# A nanobody against a TnsA endonuclease N-terminal domain

The surface this nanobody covers is a largely hydrophobic patch of strands and helices, bordered by arginines and an adjacent glutamine and histidine. It belongs to a TnsA endonuclease N-terminal domain-containing protein from Rhodobacterales. All structures and binding outcomes here are predictions, with no measurements behind them.

Target: MKDNLIYRGPEPSHATRVPARRSKGSLRGSMVAMLPGFGRPRIIHFESALEYAFLCLMLVREDVHYIREQPPAISYVGTDGRPARHVFDFLVTRTDGERVAVAIKPMQRALKLNFASELEAVSAAVSKSFADRVLLVTDQHIDRVAASEAARKLAWSRPSLVEVTA

Starting nanobody: QWQLVESGGGLVQAGGSLRLSCTASGFTISTYAVGWYRQTAGNEREWVAFIGISGNTYYADSVKGRFTISRDNAKNTVYLQMNSLKPEDTAVYYCAAMNLSDLYPSWGQGTPVTVSS

The two are predicted to dock like this:
């Protein structure tokens, strides 16, 4: 019997929806990430430079256990009184078990959409089985130097994975 | 341990002024983004003002020109100066701070403000 060494590539994303393909003028993509809760390296999608910066900051922390991009939608009643659905950008599980649902939006966009008020309505509908709390993260919450340092640390520490099929 | 305490609320006549304080203990406020929010009974919290990690300030349209957010690093405190107060500004005011490079976002307990006609 021949021993074949079969390497599997990273686990596919667990996102609820298929991210848009790369579009003109925006930073979209994916990265291979490793967290204690993954079991093995996993593809995580991001849809903006801001989401990428957030991911880098989370991935260098020692108190993050699991991250899921695009978790299942939450049904809620919007500020206009109408039924609506919201998909958070990330659901972060910390090593102490706390789950944090994260919405990411540039500050000027959040102001234009009155998003903080809408997110309060979403937060009221979030069950404890989904998340323990909700955060709004903007570019004004990101230390850009720290995000750049995190990105460099991740690039230097990540092994290359080679998928080999027999 | 890590706390935010709001203070400075009270009763004031329309047209008057109040200064709210958001004082941090257990962490350094100057490295945090800080927001002020307000809530009336039976309603959702409304964002009011925000100061980013880099010191940029932002205001809701309803308070622009009347309210000013500022940070005093020596006192580990963020202020909300509220001028030209209206009865519609009556609410419980909360501050919240966040820095993703540290550990935890933090909320204060709220300080009530009543603006009489």
């Amino acid at each position: 019997m021949k021993d074949n060494l079969i390497y599997r590539g990273p686990e596919p994303s667990h996102a609820t929806r298929v991210p848009a393909r790369r579009s003109k003028g925006s930073l979209r993509g994916s990265m291979v990430a490793m967290l204690p809760g993954f079991g093995r390296p996993r593809i995580i999608h991001f849809e903006s430079a801001l989401e990428y910066a957030f991911l880098c900051l989370m991935l260098v922390r020692e108190d993050v256990h699991y991250i899921r991009e695009q978790p299942p939608a939450i049904s809620y009643v919007g500020t206009d009184g109408r039924p609506a659905r919201h998909v958070f950008d990330f659901l972060v599980t910390r090593t102490d078990g706390e789950r944090v649902a994260v919405a990411i939006k540039p500050m000027q966009r959040a102001l234009k959409l009155n998003f903080a008020s809408e997110l309060e309505a979403v937060s009221a509908a979030v069950s404890k089985s989904f998340a323990d709390r909700v955060l709004l993260v903007t570019d004004q919450h990101i230390d850009r130097v720290a995000a750049s340092e995190a990105a460099r640390k991740l690039a230097w520490s990540r092994p290359s994975l080679v998928e080999v099929t027999a | 341990q890590w706390q935010l305490v709001e203070s400075g609320g009270g009763l004031v006549q329309a047209g008057g002024s109040l200064r709210l304080s958001c004082t941090a203990s257990g962490f350094t406020i100057s490295t945090y983004a800080v927001g002020w929010y307000r809530q009336t009974a039976g309603n959702e919290r409304e964002w009011v003002a925000f100061i980013g990690i880099s010191g940029n300030t932002y205001y809701a349209d309803s308070v622009k020109g009347r309210f000013t957010i500022s940070r005093d690093n020596a006192k580990n405190t963020v202020y909300l100066q509220m001028n030209s107060l209206k009865p519609e500004d009556t609410a419980v005011y909360y501050c919240a701070a966040m820095n993703l490079s540290d550990l935890y976002p933090s909320w204060g307990q709220g300080t009530p403000v009543t603006v009489s006609s």

Numbering is sequential along each chain and follows no antibody scheme. Each mutant is made from the best design so far, called the parent.

## CDR2, CDR3 and the hydrophobic patch

G52Q/M98F is probably a far worse binder than the starting design. In the parent, CDR2's Gly52 grazes target Gln140, and CDR3's Met98 rests on target Leu135, Val137 and His141. The mutant cannot be placed reliably on the target. Either larger side chain might crowd the interface, but their effects cannot be separated, and neither is kept.

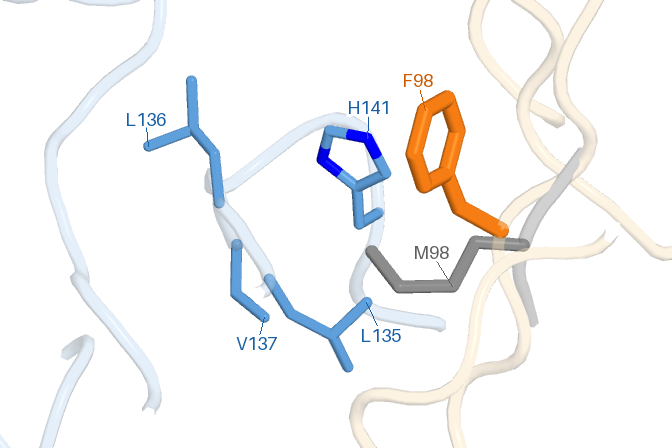
M98F overlaid on the parent's pose, with the old side chain gray, the new one orange, and target Leu135, Leu136, Val137 and His141 blue. Only one of the repeated predictions is pictured each time, with dashes for its possible hydrogen bonds; the text follows the consensus of the predictions, so the two can differ.

If Y58F/M98L is made, binding is likely to be better, and this mutant becomes the parent. In CDR2, Phe58 gives up tyrosine's hydrogen bond to target Gln140 but still lies against Met107, Leu111 and Gln140. Leu98 retains hydrophobic contact with target Leu135 and His141, while the framework gains packing on target Ala116, Glu120 and Ala121. Neither mutation can be credited alone.

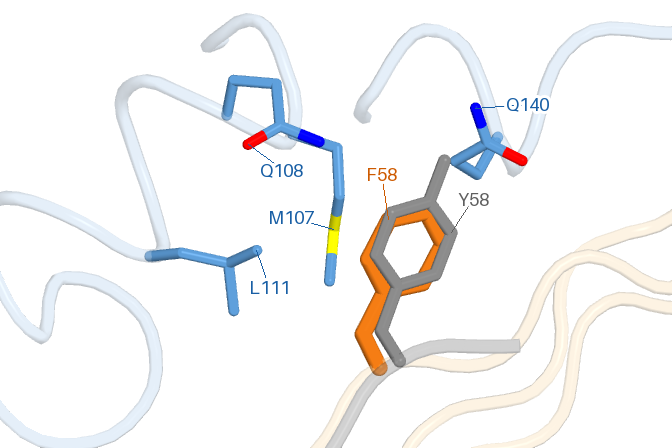
Y58F beside target Met107, Gln108, Leu111 and Gln140.

There is reason to expect that D102S weakens binding, so aspartate stays. The backbone of CDR3's Asp102 hydrogen-bonds to target Arg61, whereas serine only brushes Arg61 and Arg94, and some framework contacts disappear. A negative charge plausibly suits this basic edge.

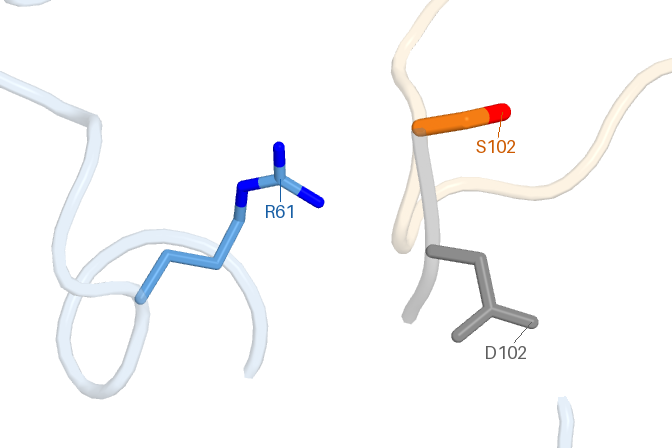
D102S beside target Arg61.

P105Y, placed in the parent, seems favorable to predicted binding and is carried forward. The parent's Pro105, in CDR3, has no consistent contact. Tyrosine lies against target Leu135 and Leu136 and hydrogen-bonds to His141 and the Leu136 backbone, a natural use of a ring with a polar tip. Framework contacts also shift, and binder Asn56 loses its hydrogen bond to target Gln140.

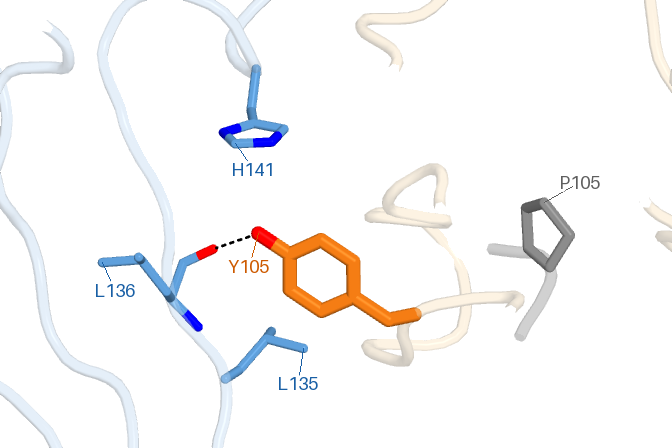
P105Y with target Leu135, Leu136 and His141, the old binder overlaid on the new pose.

The prediction for S54D/Y105E is affinity-neutral, and the parent stays. In CDR2, Asp54 loses serine's faint contact with target Gln140. Glu105 gives up tyrosine's packing and hydrogen bonds and only skims target Arg133 and Leu135. The contacts do not explain why this costs so little.

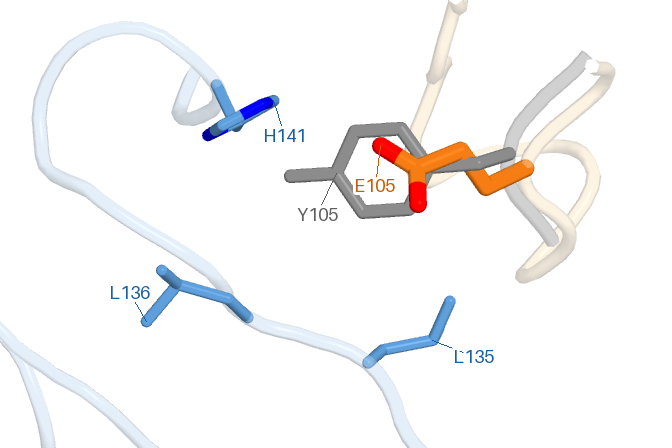
Y105E beside target Leu135, Leu136 and His141.

Versus the parent, S101D is probably an equally good binder, and it is not adopted. Both residues at this CDR3 position hydrogen-bond to target Arg61 through the backbone, which may be why the added charge makes little difference.

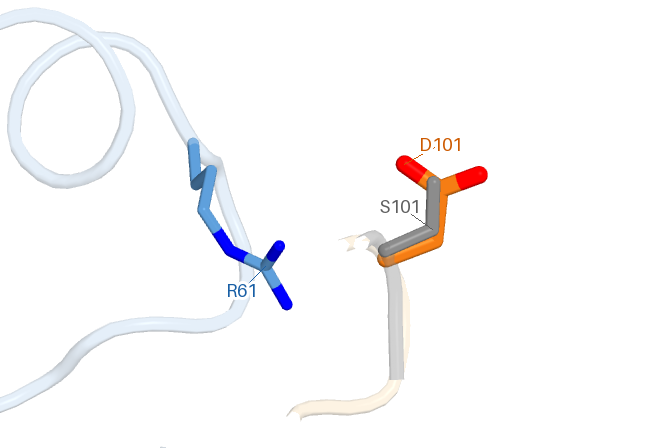
S101D beside target Arg61.

## CDR1 and CDR2 around target Gln140 and His141

S54Y is probably a neutral change, so serine remains. Where Ser54 hardly reaches target Gln140, tyrosine leans on target Arg144 and hydrogen-bonds to its backbone. Binder Ile53 gains packing on target Gln140, but binder Leu98 loses target Val137. Gains and losses may cancel.

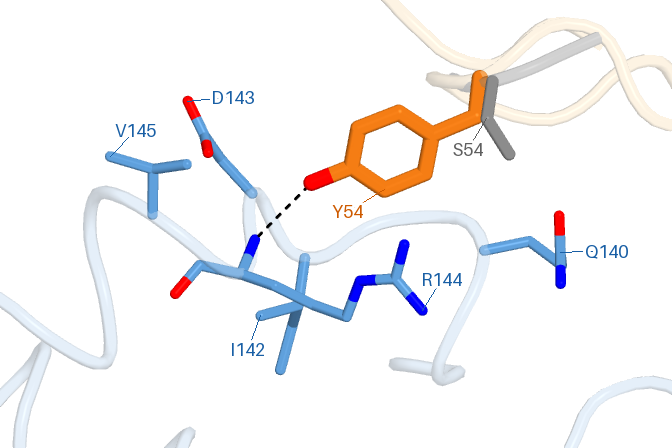
S54Y with target Gln140, Ile142, Asp143, Arg144 and Val145.

With N56T, binding is likely to be comparable, and the parent is unchanged. Both small polar residues in this CDR2 position merely graze target Gln140, so little seems to be at stake, although framework Arg45 loses packing on target Glu120.

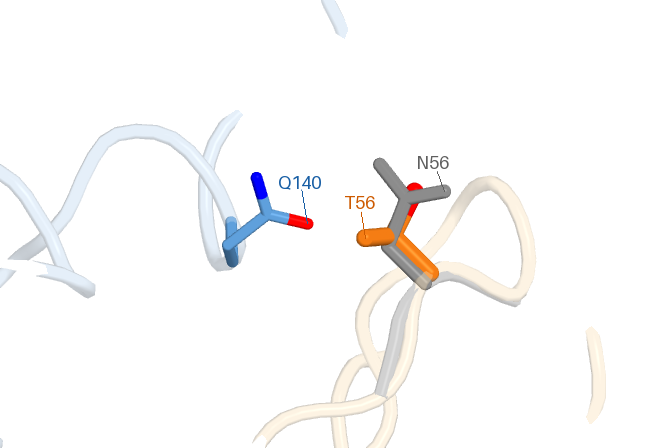
N56T beside target Gln140.

A33N can be expected to make binding much weaker, and it is discarded. CDR1's Ala33 sets its methyl group against target His141, while the mutant has no dependable bound arrangement. The space is probably too tight for a larger, polar amide.

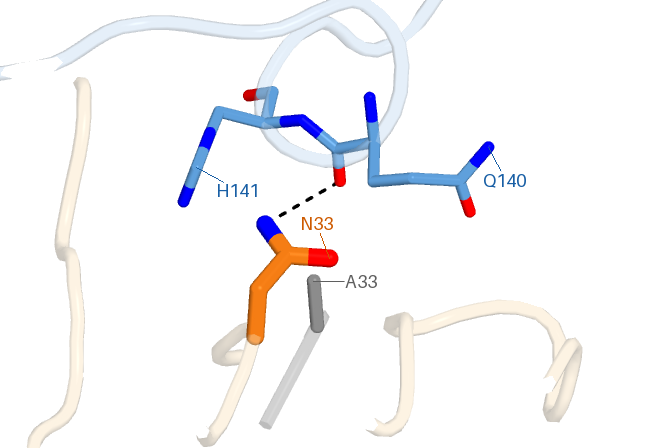
A33N beside target Gln140 and His141.

In the parent, G52T/I53L appears strongly unfavorable to modelled binding and is dropped. Thr52 presses on target Gln140, which glycine only grazes. Ile53 has a backbone-to-backbone hydrogen bond with that glutamine and lies along target His141, Ile142 and Asp143, but Leu53 holds none of these. Binder Ala33 also loses target His141. Added bulk at 52 or altered branching at 53 could displace the loop.

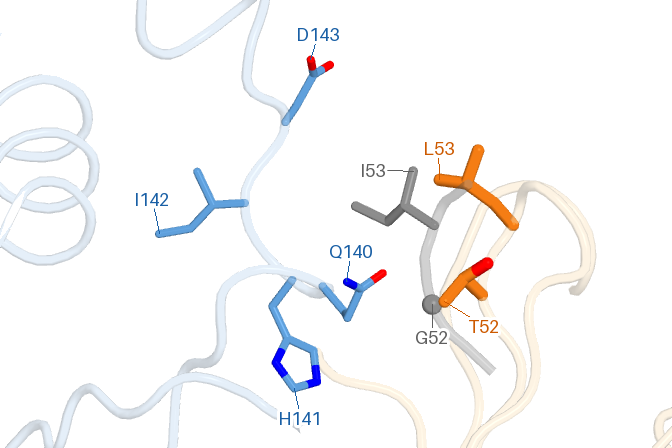
G52T/I53L with target Gln140, His141, Ile142 and Asp143.

## The helical flank and the arginine edge

F58D/D102W is predicted to reduce affinity sharply and is rejected. The parent's Phe58 covers target Met107, Gln108 and Gln140, and its Asp102 now has a backbone hydrogen bond to target Arg94. No convincing complex emerges for the mutant. A charge on a hydrophobic surface and a bulky ring at the basic edge are both plausible causes.

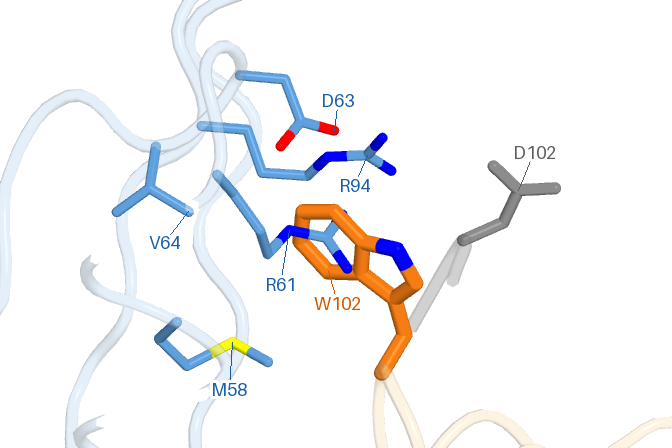
D102W overlaid on the parent's pose, with target Met58, Arg61, Asp63, Val64 and Arg94.

Compared with the parent, Y59F/S101W is probably the weaker binder, so neither mutation stays. In CDR2, Phe59 loses tyrosine's light touch on target Leu111. Trp101 preserves the backbone hydrogen bond to target Arg61, but framework Glu44 leaves target Thr79, Ser117 and Glu120. The binder may shift as a whole, though the local contacts do not show why.

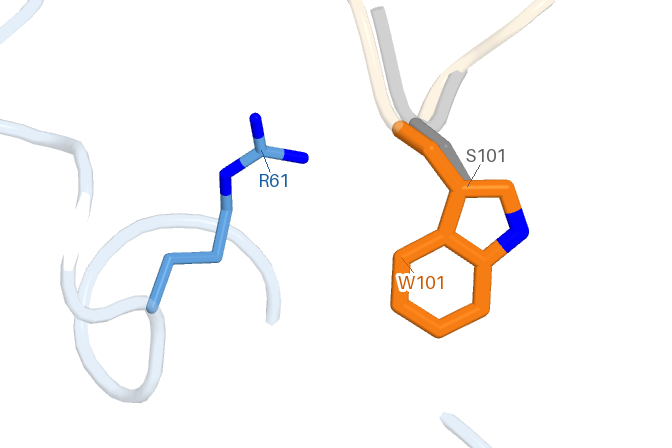
S101W beside target Arg61.

F58G/Y105V is probably a much worse binder and is set aside. Glycine removes the ring covering target Met107, Gln108 and Gln140. Valine loses tyrosine's hydrogen bonds and scarcely reaches target Leu135. Binder Leu100 gains packing on target Val137 and Ile142, apparently too little to replace both aromatics.

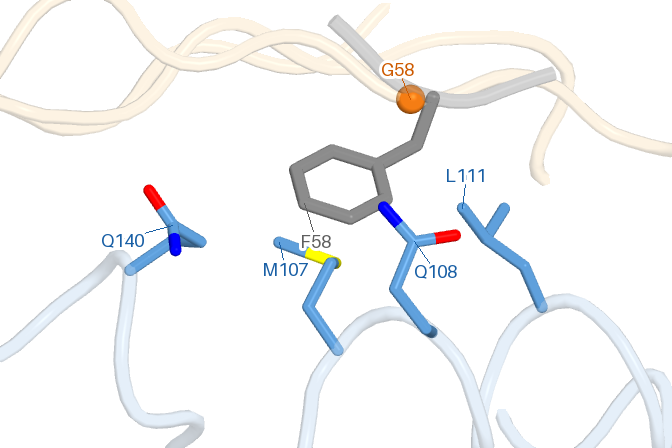
F58G with target Met107, Gln108, Leu111 and Gln140.

## Along the target from Arg133 to Asp143

If I53Y/Y105V is made, binding is likely to be poorer, and the parent stands. Tyr53 keeps the backbone pairing with target Gln140 and hydrogen-bonds to Asp143, but loses isoleucine's packing on His141 and Ile142. Val105 again only brushes target Leu135. Lost packing at either site could be responsible.

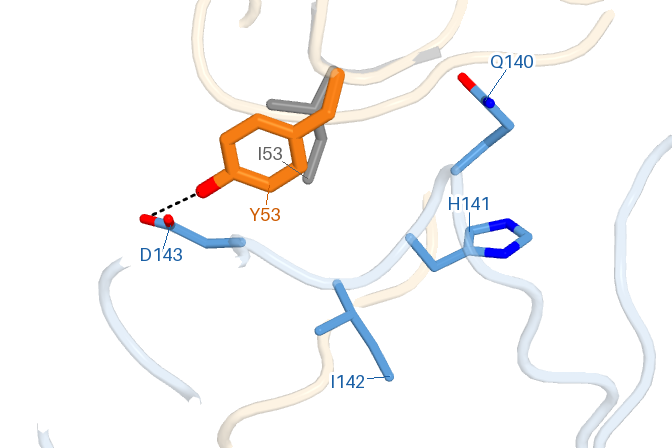
I53Y with target Gln140, His141, Ile142 and Asp143.

There is reason to expect far weaker binding from Y105S, which is not kept. Serine exchanges tyrosine's contacts with target Leu135, Leu136 and His141 for a hydrogen bond to Arg133. Binder Leu100 gains packing, but Leu98 loses target Val137 and Asp102 loses its bond to target Arg94, suggesting that CDR3 settles differently.

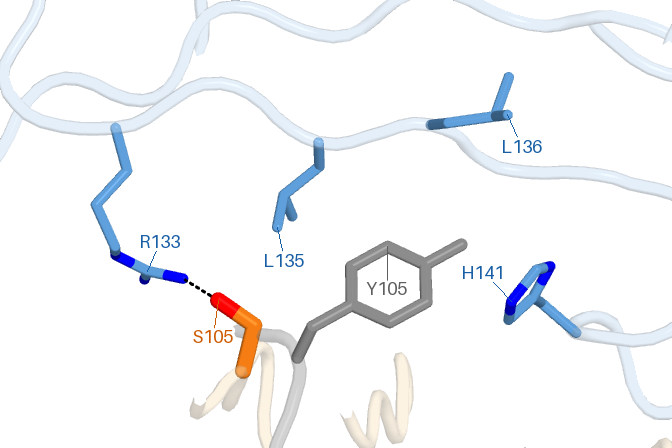
Y105S with target Arg133, Leu135, Leu136 and His141.

Y105E alone seems inconsequential for predicted binding, and tyrosine stays. Glutamate also loses tyrosine's contacts, retaining just a touch on target Leu135, so losing the ring cannot fully explain the serine result. Attraction to nearby target Arg133 might compensate, although no salt bridge appears.

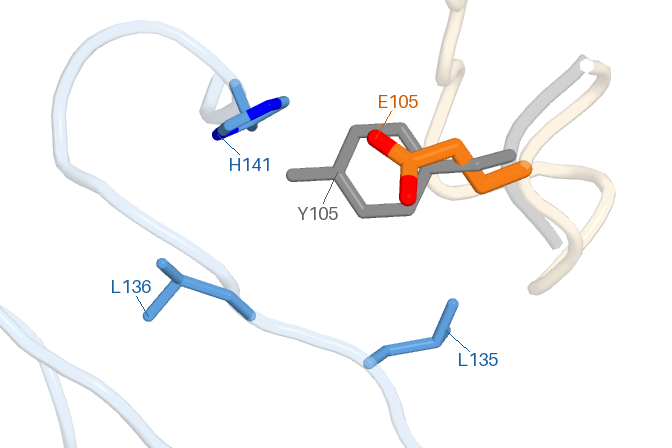
Y105E with target Leu135, Leu136 and His141.

The computed verdict on N56H is affinity-neutral, and it is not adopted. Histidine, like asparagine and threonine, only skims target Gln140, consistent with a peripheral position.

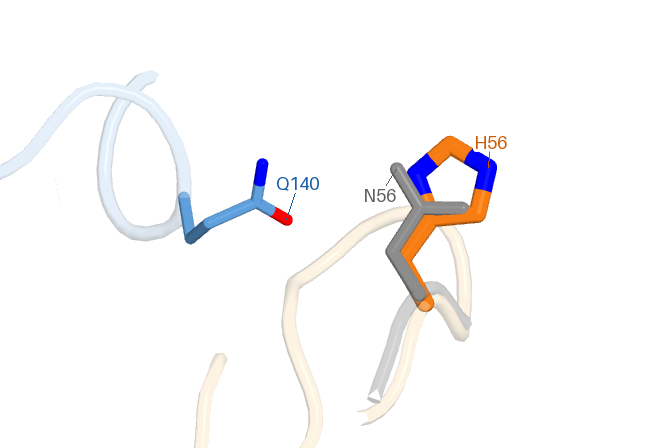
N56H beside target Gln140.

## The whole interface

The best design carries Y58F/M98L/P105Y. It is predicted to bind far better than the start, with a confidently modelled interface.

Final nanobody: QWQLVESGGGLVQAGGSLRLSCTASGFTISTYAVGWYRQTAGNEREWVAFIGISGNTFYADSVKGRFTISRDNAKNTVYLQMNSLKPEDTAVYYCAALNLSDLYYSWGQGTPVTVSS

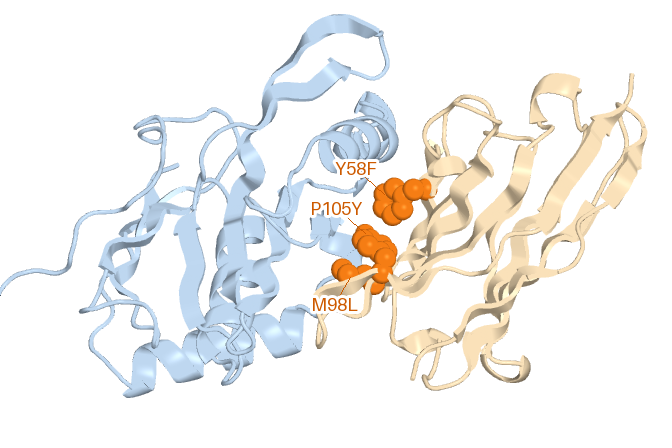
The final complex, with the target pale blue, the binder pale orange and the Y58F/M98L/P105Y side chains as orange spheres.

The predictions favor a close fit around target Gln140 and His141, with small binder residues at 33 and 52, Phe50 alongside, and Ile53 supplying backbone pairing and packing. They favor hydrophobic cover of the neighboring patch, with binder Trp47 and Phe58 on target Met107, and binder Leu98 and Leu103 on target Leu135. At binder position 105, tyrosine improves on proline, glutamate does about as well as tyrosine, and serine does much worse.

At the edges, the favored design makes CDR3 backbone hydrogen bonds to target Arg61, Arg94 and Arg133, retains Asp102, and pairs framework Arg45 with target Glu120 in a salt bridge. Binder positions 54 and 56 tolerate the changes tried, and 101 accepts aspartate, all without predicted gain. The clearest things to avoid are asparagine at 33 and serine at 102 or 105. Enlarging 52, replacing Ile53, removing the ring at 58 and placing large aromatics at 98, 101 or 102 also look unfavorable, though that evidence comes only from paired mutations.